Side-chain substitutions in a minibinder against a group 1 truncated hemoglobin

A phenylalanine on one of the target's helices marks this site, its ring surrounded by side chains from the starting binder. The target is a group 1 truncated hemoglobin from Pseudomonadota, and the binder is a helical minibinder of 66 residues. Every structure and binding outcome here is computed, and none is measured.

Target sequence: MMATTIFERAGGFSAVRKIVADFYDRLLDDVTLQKYFANIDMARLIDHQTQFVSSMMGGPGEVSNDSLRKAHERLNINKADFIKLAGILRDTLEDHGLPDEAVQHIYDAVMARETFIVSKK

Starting binder sequence: SEKEKKILKVIDEYFKDLGDFLKRVEESGKETEEIYKEFSEMWKFYKDWFESNGVNFESVPLLLRR

Here is the predicted structure of the unmutated complex.
Amino acid sequence: MMATTIFERAGGFSAVRKIVADFYDRLLDDVTLQKYFANIDMARLIDHQTQFVSSMMGGPGEVSNDSLRKAHERLNINKADFIKLAGILRDTLEDHGLPDEAVQHIYDAVMARETFIVSKK
Amino acid sequence: SEKEKKILKVIDEYFKDLGDFLKRVEESGKETEEIYKEFSEMWKFYKDWFESNGVNFESVPLLLRR
Repeated sequence: MMATTIFERAGGFSAVRKIVADFYDRLLDDVTLQKYFANIDMARLIDHQTQFVSSMMGGPGEVSNDSLRKAHERLNINKADFIKLAGILRDTLEDHGLPDEAVQHIYDAVMARETFIVSKK
Repeated sequence: SEKEKKILKVIDEYFKDLGDFLKRVEESGKETEEIYKEFSEMWKFYKDWFESNGVNFESVPLLLRR
């Protein structure tokens, strides 16, 4: 059986890590979003988030919605900032050459988790 | 406390193992099913350990804030 995940098409962990590193560089440069990442070890965050994004793309590892919700309660991110963050992720994926349908899939997966990430509960 | 010291030590071990894995993958230039199985075993070990100790695994990078 030949199942080709977005993760495999993107180039696996190595490729995803480059995307995630670029994404967080863009977040740190954004005057609205940078506050959410103050005083965080960004290298460790990028490594940890590489697995999360890989998992959304069909790669190995597991992330539960409850775990995501608990993690993001500490960030206290509002809806407008979340939407901007998701847009930056979409732009980063596009700039790294992922096909439109793969970008849309990942974007939709992130947006479907809005209720678990945004601090209105 | 001794519990908190243990958790911090395991956080360091986790990030060392994760960083080493990602570095090996990048340097080898190939990602085999055996490598993915190794990752899944490492990931499950740390995920289970942190959560059985009351630590939300996805928030681990944020625990180094200060």

That phenylalanine is target Phe13, and binder Phe21, Leu22, Glu31, Tyr36 and Phe39 gather around it. The binder's first two helices also meet the target helix carrying Arg44, Asp47, His48 and Gln51, while its third reaches target Val63, Ser67 and Ala71. Each variant is made from the current lead and compared with it, beginning with the starting design.

D12Y replaces an aspartate in the binder's first helix that forms a salt bridge with target Arg44. Predicted binding drops sharply. The variant has no dependable pose, so the tyrosine's contacts are unknown. The likely cost is the lost charge pair, which a bulky neutral ring cannot replace.

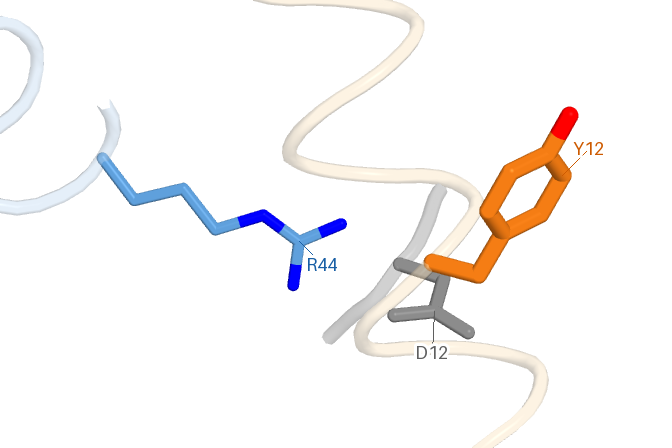
Binder D12Y beside target Arg44, with the old side chain in gray, the new one in orange and the target residue in blue. Each close-up shows one of several predicted models, with close polar atoms joined by dashes; a bond that most other predictions lack is treated as absent in the text.

E31R reverses the charge of a binder loop glutamate that rests against target Gly12 and Phe13 and hydrogen bonds to the backbone of Phe13 and Ser14. For this variant, the modelled interface binds far worse, and no reliable complex emerges. A carboxylate can accept hydrogen bonds from backbone NH groups, whereas arginine is a donor, so the loop probably loses its anchor.

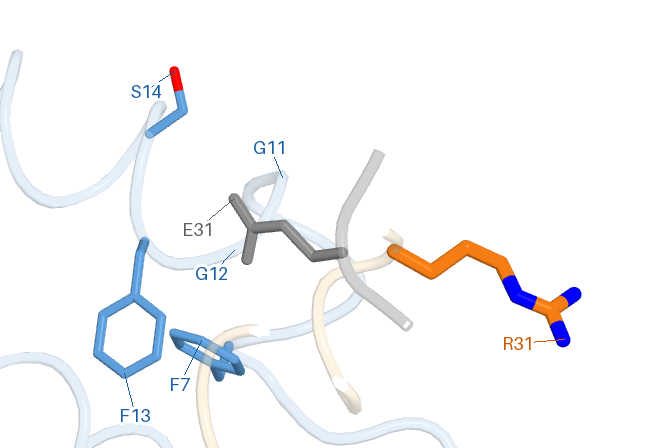
Binder E31R near target Gly12, Phe13 and Ser14.

E31K puts lysine in place of the same backbone-binding glutamate. In the prediction, binding worsens greatly, and the binder's placement is uncertain. Lysine is slimmer than arginine but is likewise a positive donor, which suggests that the trouble goes beyond bulk.

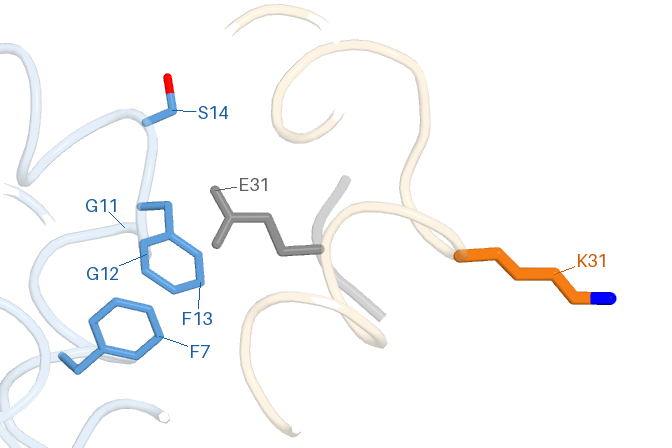
Binder E31K with target Phe7 and the stretch from Gly11 to Ser14.

L18N exchanges a first-helix leucine, which lies against target Asp47, for a small amide. There is reason to expect that this makes binding much weaker. No trustworthy contacts can be read from the model. Asparagine offers less nonpolar surface and is a poorer helix former, so it may loosen both the contact and the helix.

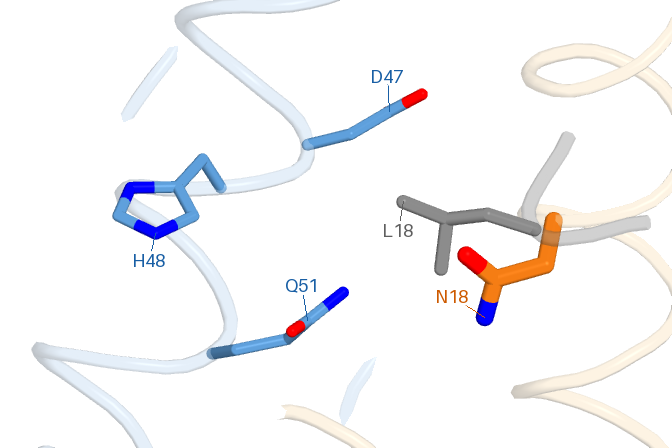
Binder L18N facing target Asp47, His48 and Gln51.

W43Y changes the second-helix tryptophan that leans on target His48 and Gln51. The calculations indicate that this strongly disfavors complex formation, leaving no well-defined pose. Tyrosine perhaps gives up some of the indole's packing while being too rigid to place its hydroxyl usefully.

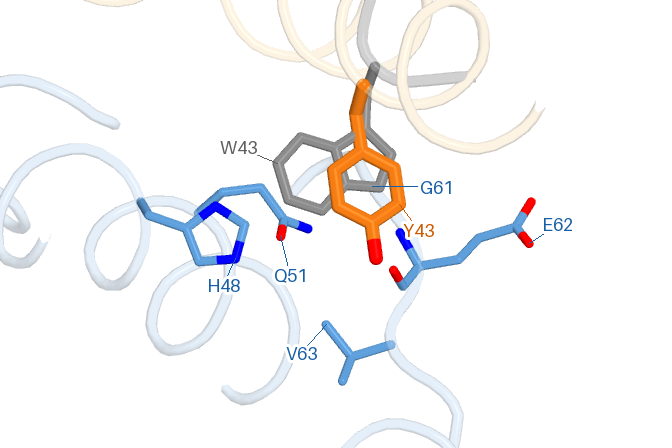
Binder W43Y among target His48, Gln51 and Gly61 to Val63.

L62E brings a charge to the third helix, where the binder's leucine contacts target Ile40. For predicted binding, the substitution is very harmful. The binder cannot be placed with confidence. A plausible reason is that a carboxylate pressed against isoleucine would shed water without gaining a polar partner.

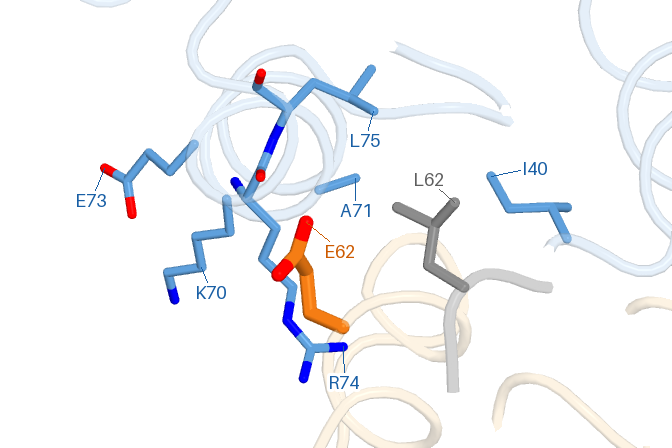
Binder L62E with target Ile40, Ala71, Glu73 and Arg74.

G19V adds a branched side chain at a first-helix glycine that only grazes target Asp47. Computed binding falls steeply, and the model settles on no clear arrangement. The slight original contact does not explain this, though glycine may leave room that the helix needs to approach the target.

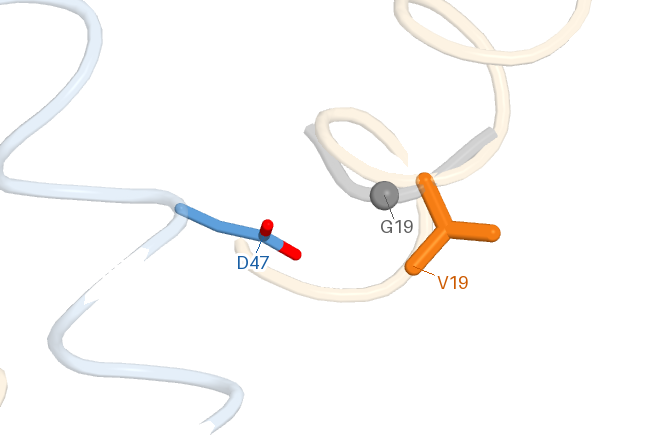
Binder G19V opposite target Asp47.

F15Y adds a hydroxyl to the first-helix ring that sits against target Arg44 and His48. The modelled interface binds about as well as before, and the substitution is not kept. Binder Tyr15 stays on Arg44 but leaves His48, while binder Glu51 gains a hydrogen bond to target Ser67. The retained aromatic packing may be enough here.

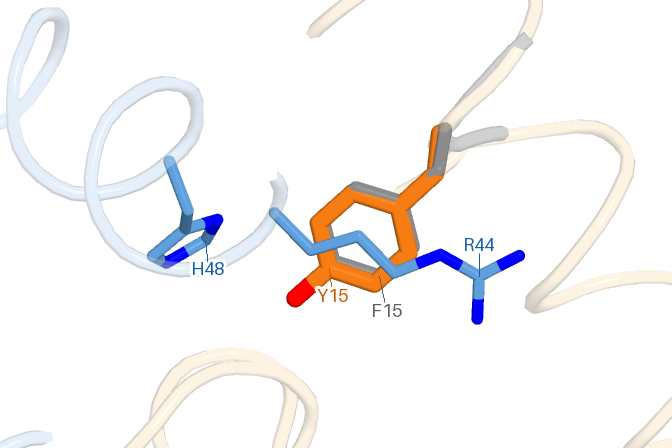
Binder F15Y beside target Arg44 and His48.

L22D places an acid in the first helix, where leucine touches target Phe13, Arg17 and Asp47. Predicted binding holds roughly steady, so the current lead is unchanged. Binder Asp22 forms a salt bridge with Arg17 but also sits near the negative charge of Asp47. Elsewhere, binder Glu58 gains contacts with target His48 and Ser67, while binder Phe15 and Leu64 lose their packing on target His48 and Arg44, respectively. The gains and losses appear to cancel.

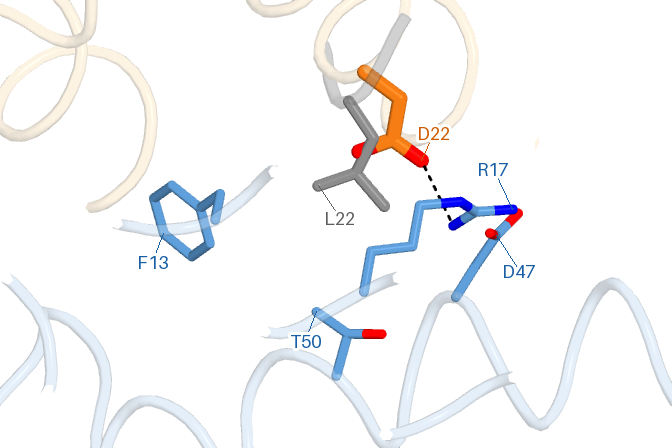
Binder L22D among target Phe13, Arg17, Asp47 and Thr50.

E31M swaps the loop glutamate, hydrogen bonded to the backbone of target Phe13 and Ser14, for a neutral chain of similar length. Binding is expected to be much weaker, with no credible pose. Since methionine fares badly just as arginine and lysine do, the simplest reading is that the carboxylate's hydrogen bonds matter, beyond any penalty for positive charge.

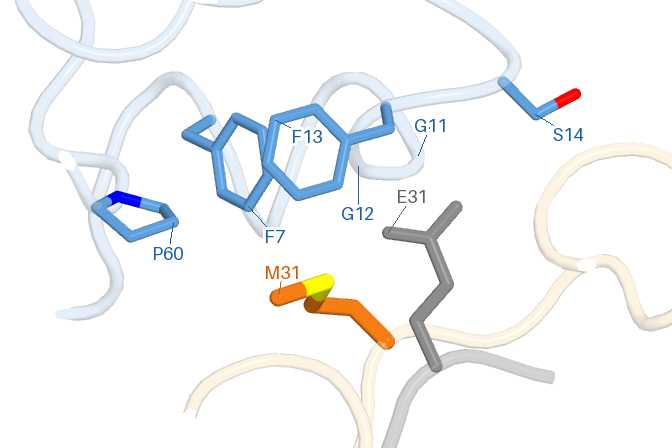
Binder E31M near target Gly12, Phe13, Ser14 and Pro60.

L18E substitutes glutamate for the first-helix leucine resting on target Asp47. By calculation, this heavily disfavors the complex, and the new contacts cannot be assigned. Repulsion from Asp47 may contribute, but neutral asparagine also fares badly, so lost nonpolar packing is the more likely shared cause.

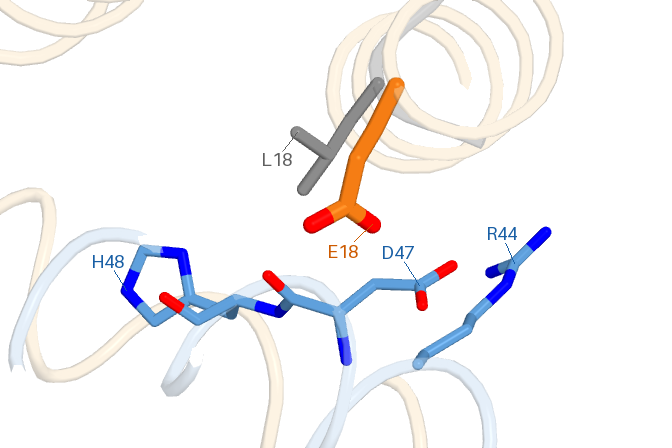
Binder L18E facing target Arg44, Asp47 and His48.

L63D alters a leucine in the binder's terminal loop that just brushes target Arg74. For modelled binding, the substitution is of little consequence, and it is not carried forward. Binder Asp63 now lies against Arg74 in a salt bridge, and the backbone of binder Glu58 gains a hydrogen bond to target His48. A charge pair on a loop at the rim may earn little because water competes for both partners.

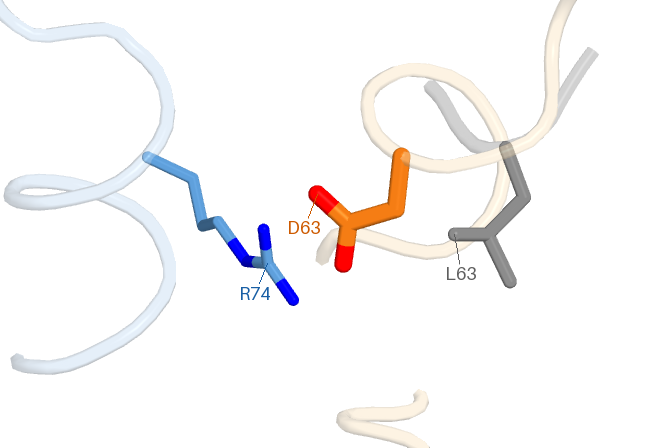
Binder L63D next to target Arg74.

F21W enlarges the first-helix ring that meets target Phe13. Predicted binding drops a long way, and the docking becomes uncertain. Several binder side chains already share the space around Phe13, so the indole may be too large to fit among them.

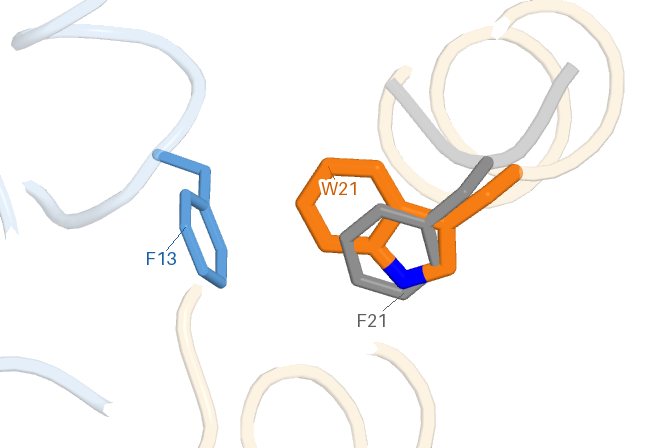
Binder F21W beside target Phe13.

G19Y sets an aromatic ring at the first-helix glycine that lightly touches target Asp47. This variant is predicted to bind far worse and yields no reliable geometry. Valine and tyrosine differ in shape but share an outcome, which is consistent with a lack of room here.

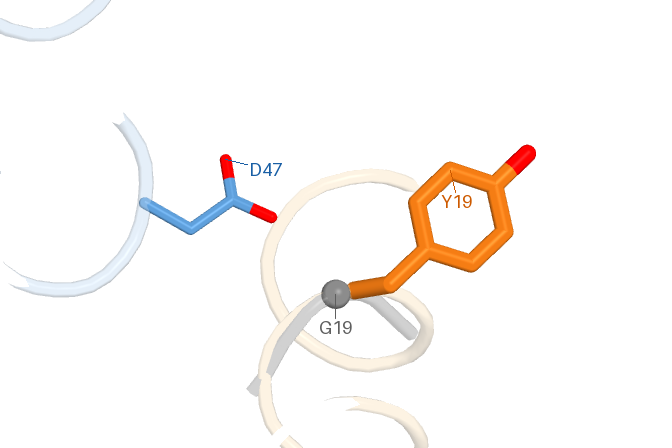
Binder G19Y opposite target Asp47.

W43R trades the second-helix tryptophan, packed against target His48 and Gln51, for a long, positively charged side chain. Computed binding improves, and this variant becomes the current lead. Binder Arg43 hydrogen bonds to Gln51, lies against target Gly61 and hydrogen bonds to the backbone of target Glu62. Its flexibility and multiple donor groups probably let it replace the lost ring packing with polar contacts, as tyrosine apparently cannot.

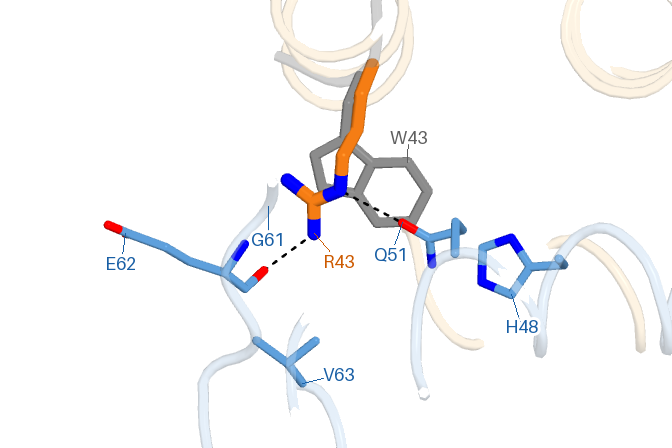
Binder W43R among target His48, Gln51, Gly61 and Glu62.

E26S, made with Arg43 in place, shortens a first-helix glutamate that has only a glancing contact with target Ser14. There is reason to expect much weaker binding than for the current lead, so glutamate stays. The variant has no convincing pose, and the old contact does not account for the loss. Serine's lower helix propensity is one possible cause.

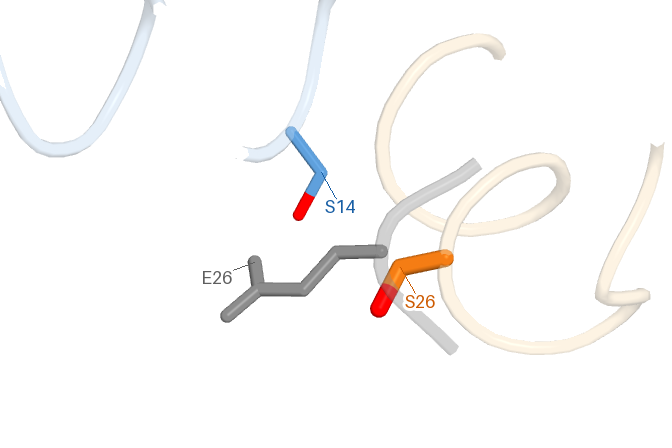
Binder E26S near target Ser14.

F39H, also made with Arg43 in place, changes the second-helix phenylalanine that contacts target Phe13, Gln51 and Pro60. The calculations indicate that this strongly favors complex formation, and the variant becomes the current lead. Binder His39 still packs against Phe13 and Gln51, gives up Pro60 and adds a hydrogen bond to Gln51. Binder Val25 also comes to rest on target Ser14. The imidazole likely suits this spot because it offers a flat ring to the phenylalanine and a polar nitrogen to the glutamine.

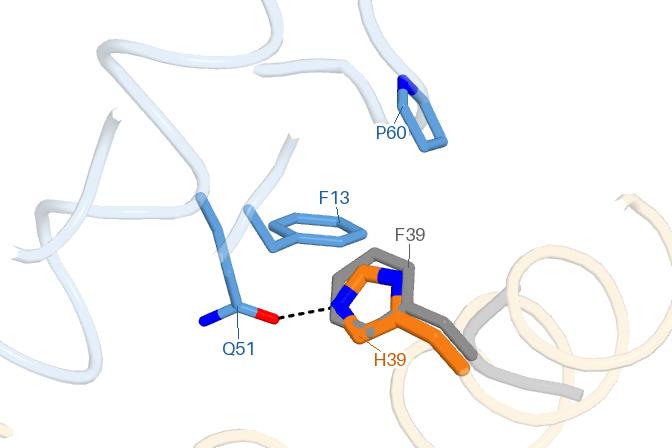
Binder F39H with target Phe13, Gln51 and Pro60.

The best design overall carries W43R and F39H, and it is predicted to bind far better than the starting design, with a confidently modelled interface.

Final binder sequence: SEKEKKILKVIDEYFKDLGDFLKRVEESGKETEEIYKEHSEMRKFYKDWFESNGVNFESVPLLLRR

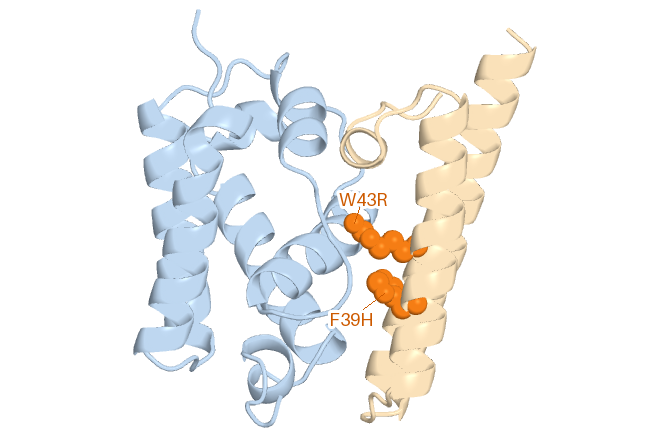
The whole final complex, with the target in pale blue, the binder in pale orange and the F39H and W43R side chains as orange spheres.

The predictions favor a binder that surrounds target Phe13 with close-fitting side chains and offers hydrogen bonds to target Gln51. Histidine at binder position 39 serves both needs, and arginine at 43 links Gln51 to the backbone of the nearby target loop. In the final model, binder Tyr14 also hydrogen bonds to Gln51 and to target His48. Binder Tyr36 and residues 56 to 59 supply further contacts, though no variant tests them or Tyr14.

The predictions also favor keeping binder Glu31 against the backbone of target Phe13 and Ser14, binder Asp12 paired with target Arg44, and the nonpolar packing of binder Leu18, Phe21 and Leu62, the last of which lies on target Ala71 in the final model. Binder Gly19 and Glu26 appear worth retaining despite their slight contacts. Tyrosine at binder position 15 and aspartate at 22 or 63 are tolerated, but the new salt bridges to target Arg17 and Arg74 bring no clear predicted gain. What the models disfavor in the binder is removing the acid at 12, 26 or 31, adding bulk at 19 or 21, putting polar side chains at 18 or an acid at 62, and placing tyrosine at 43.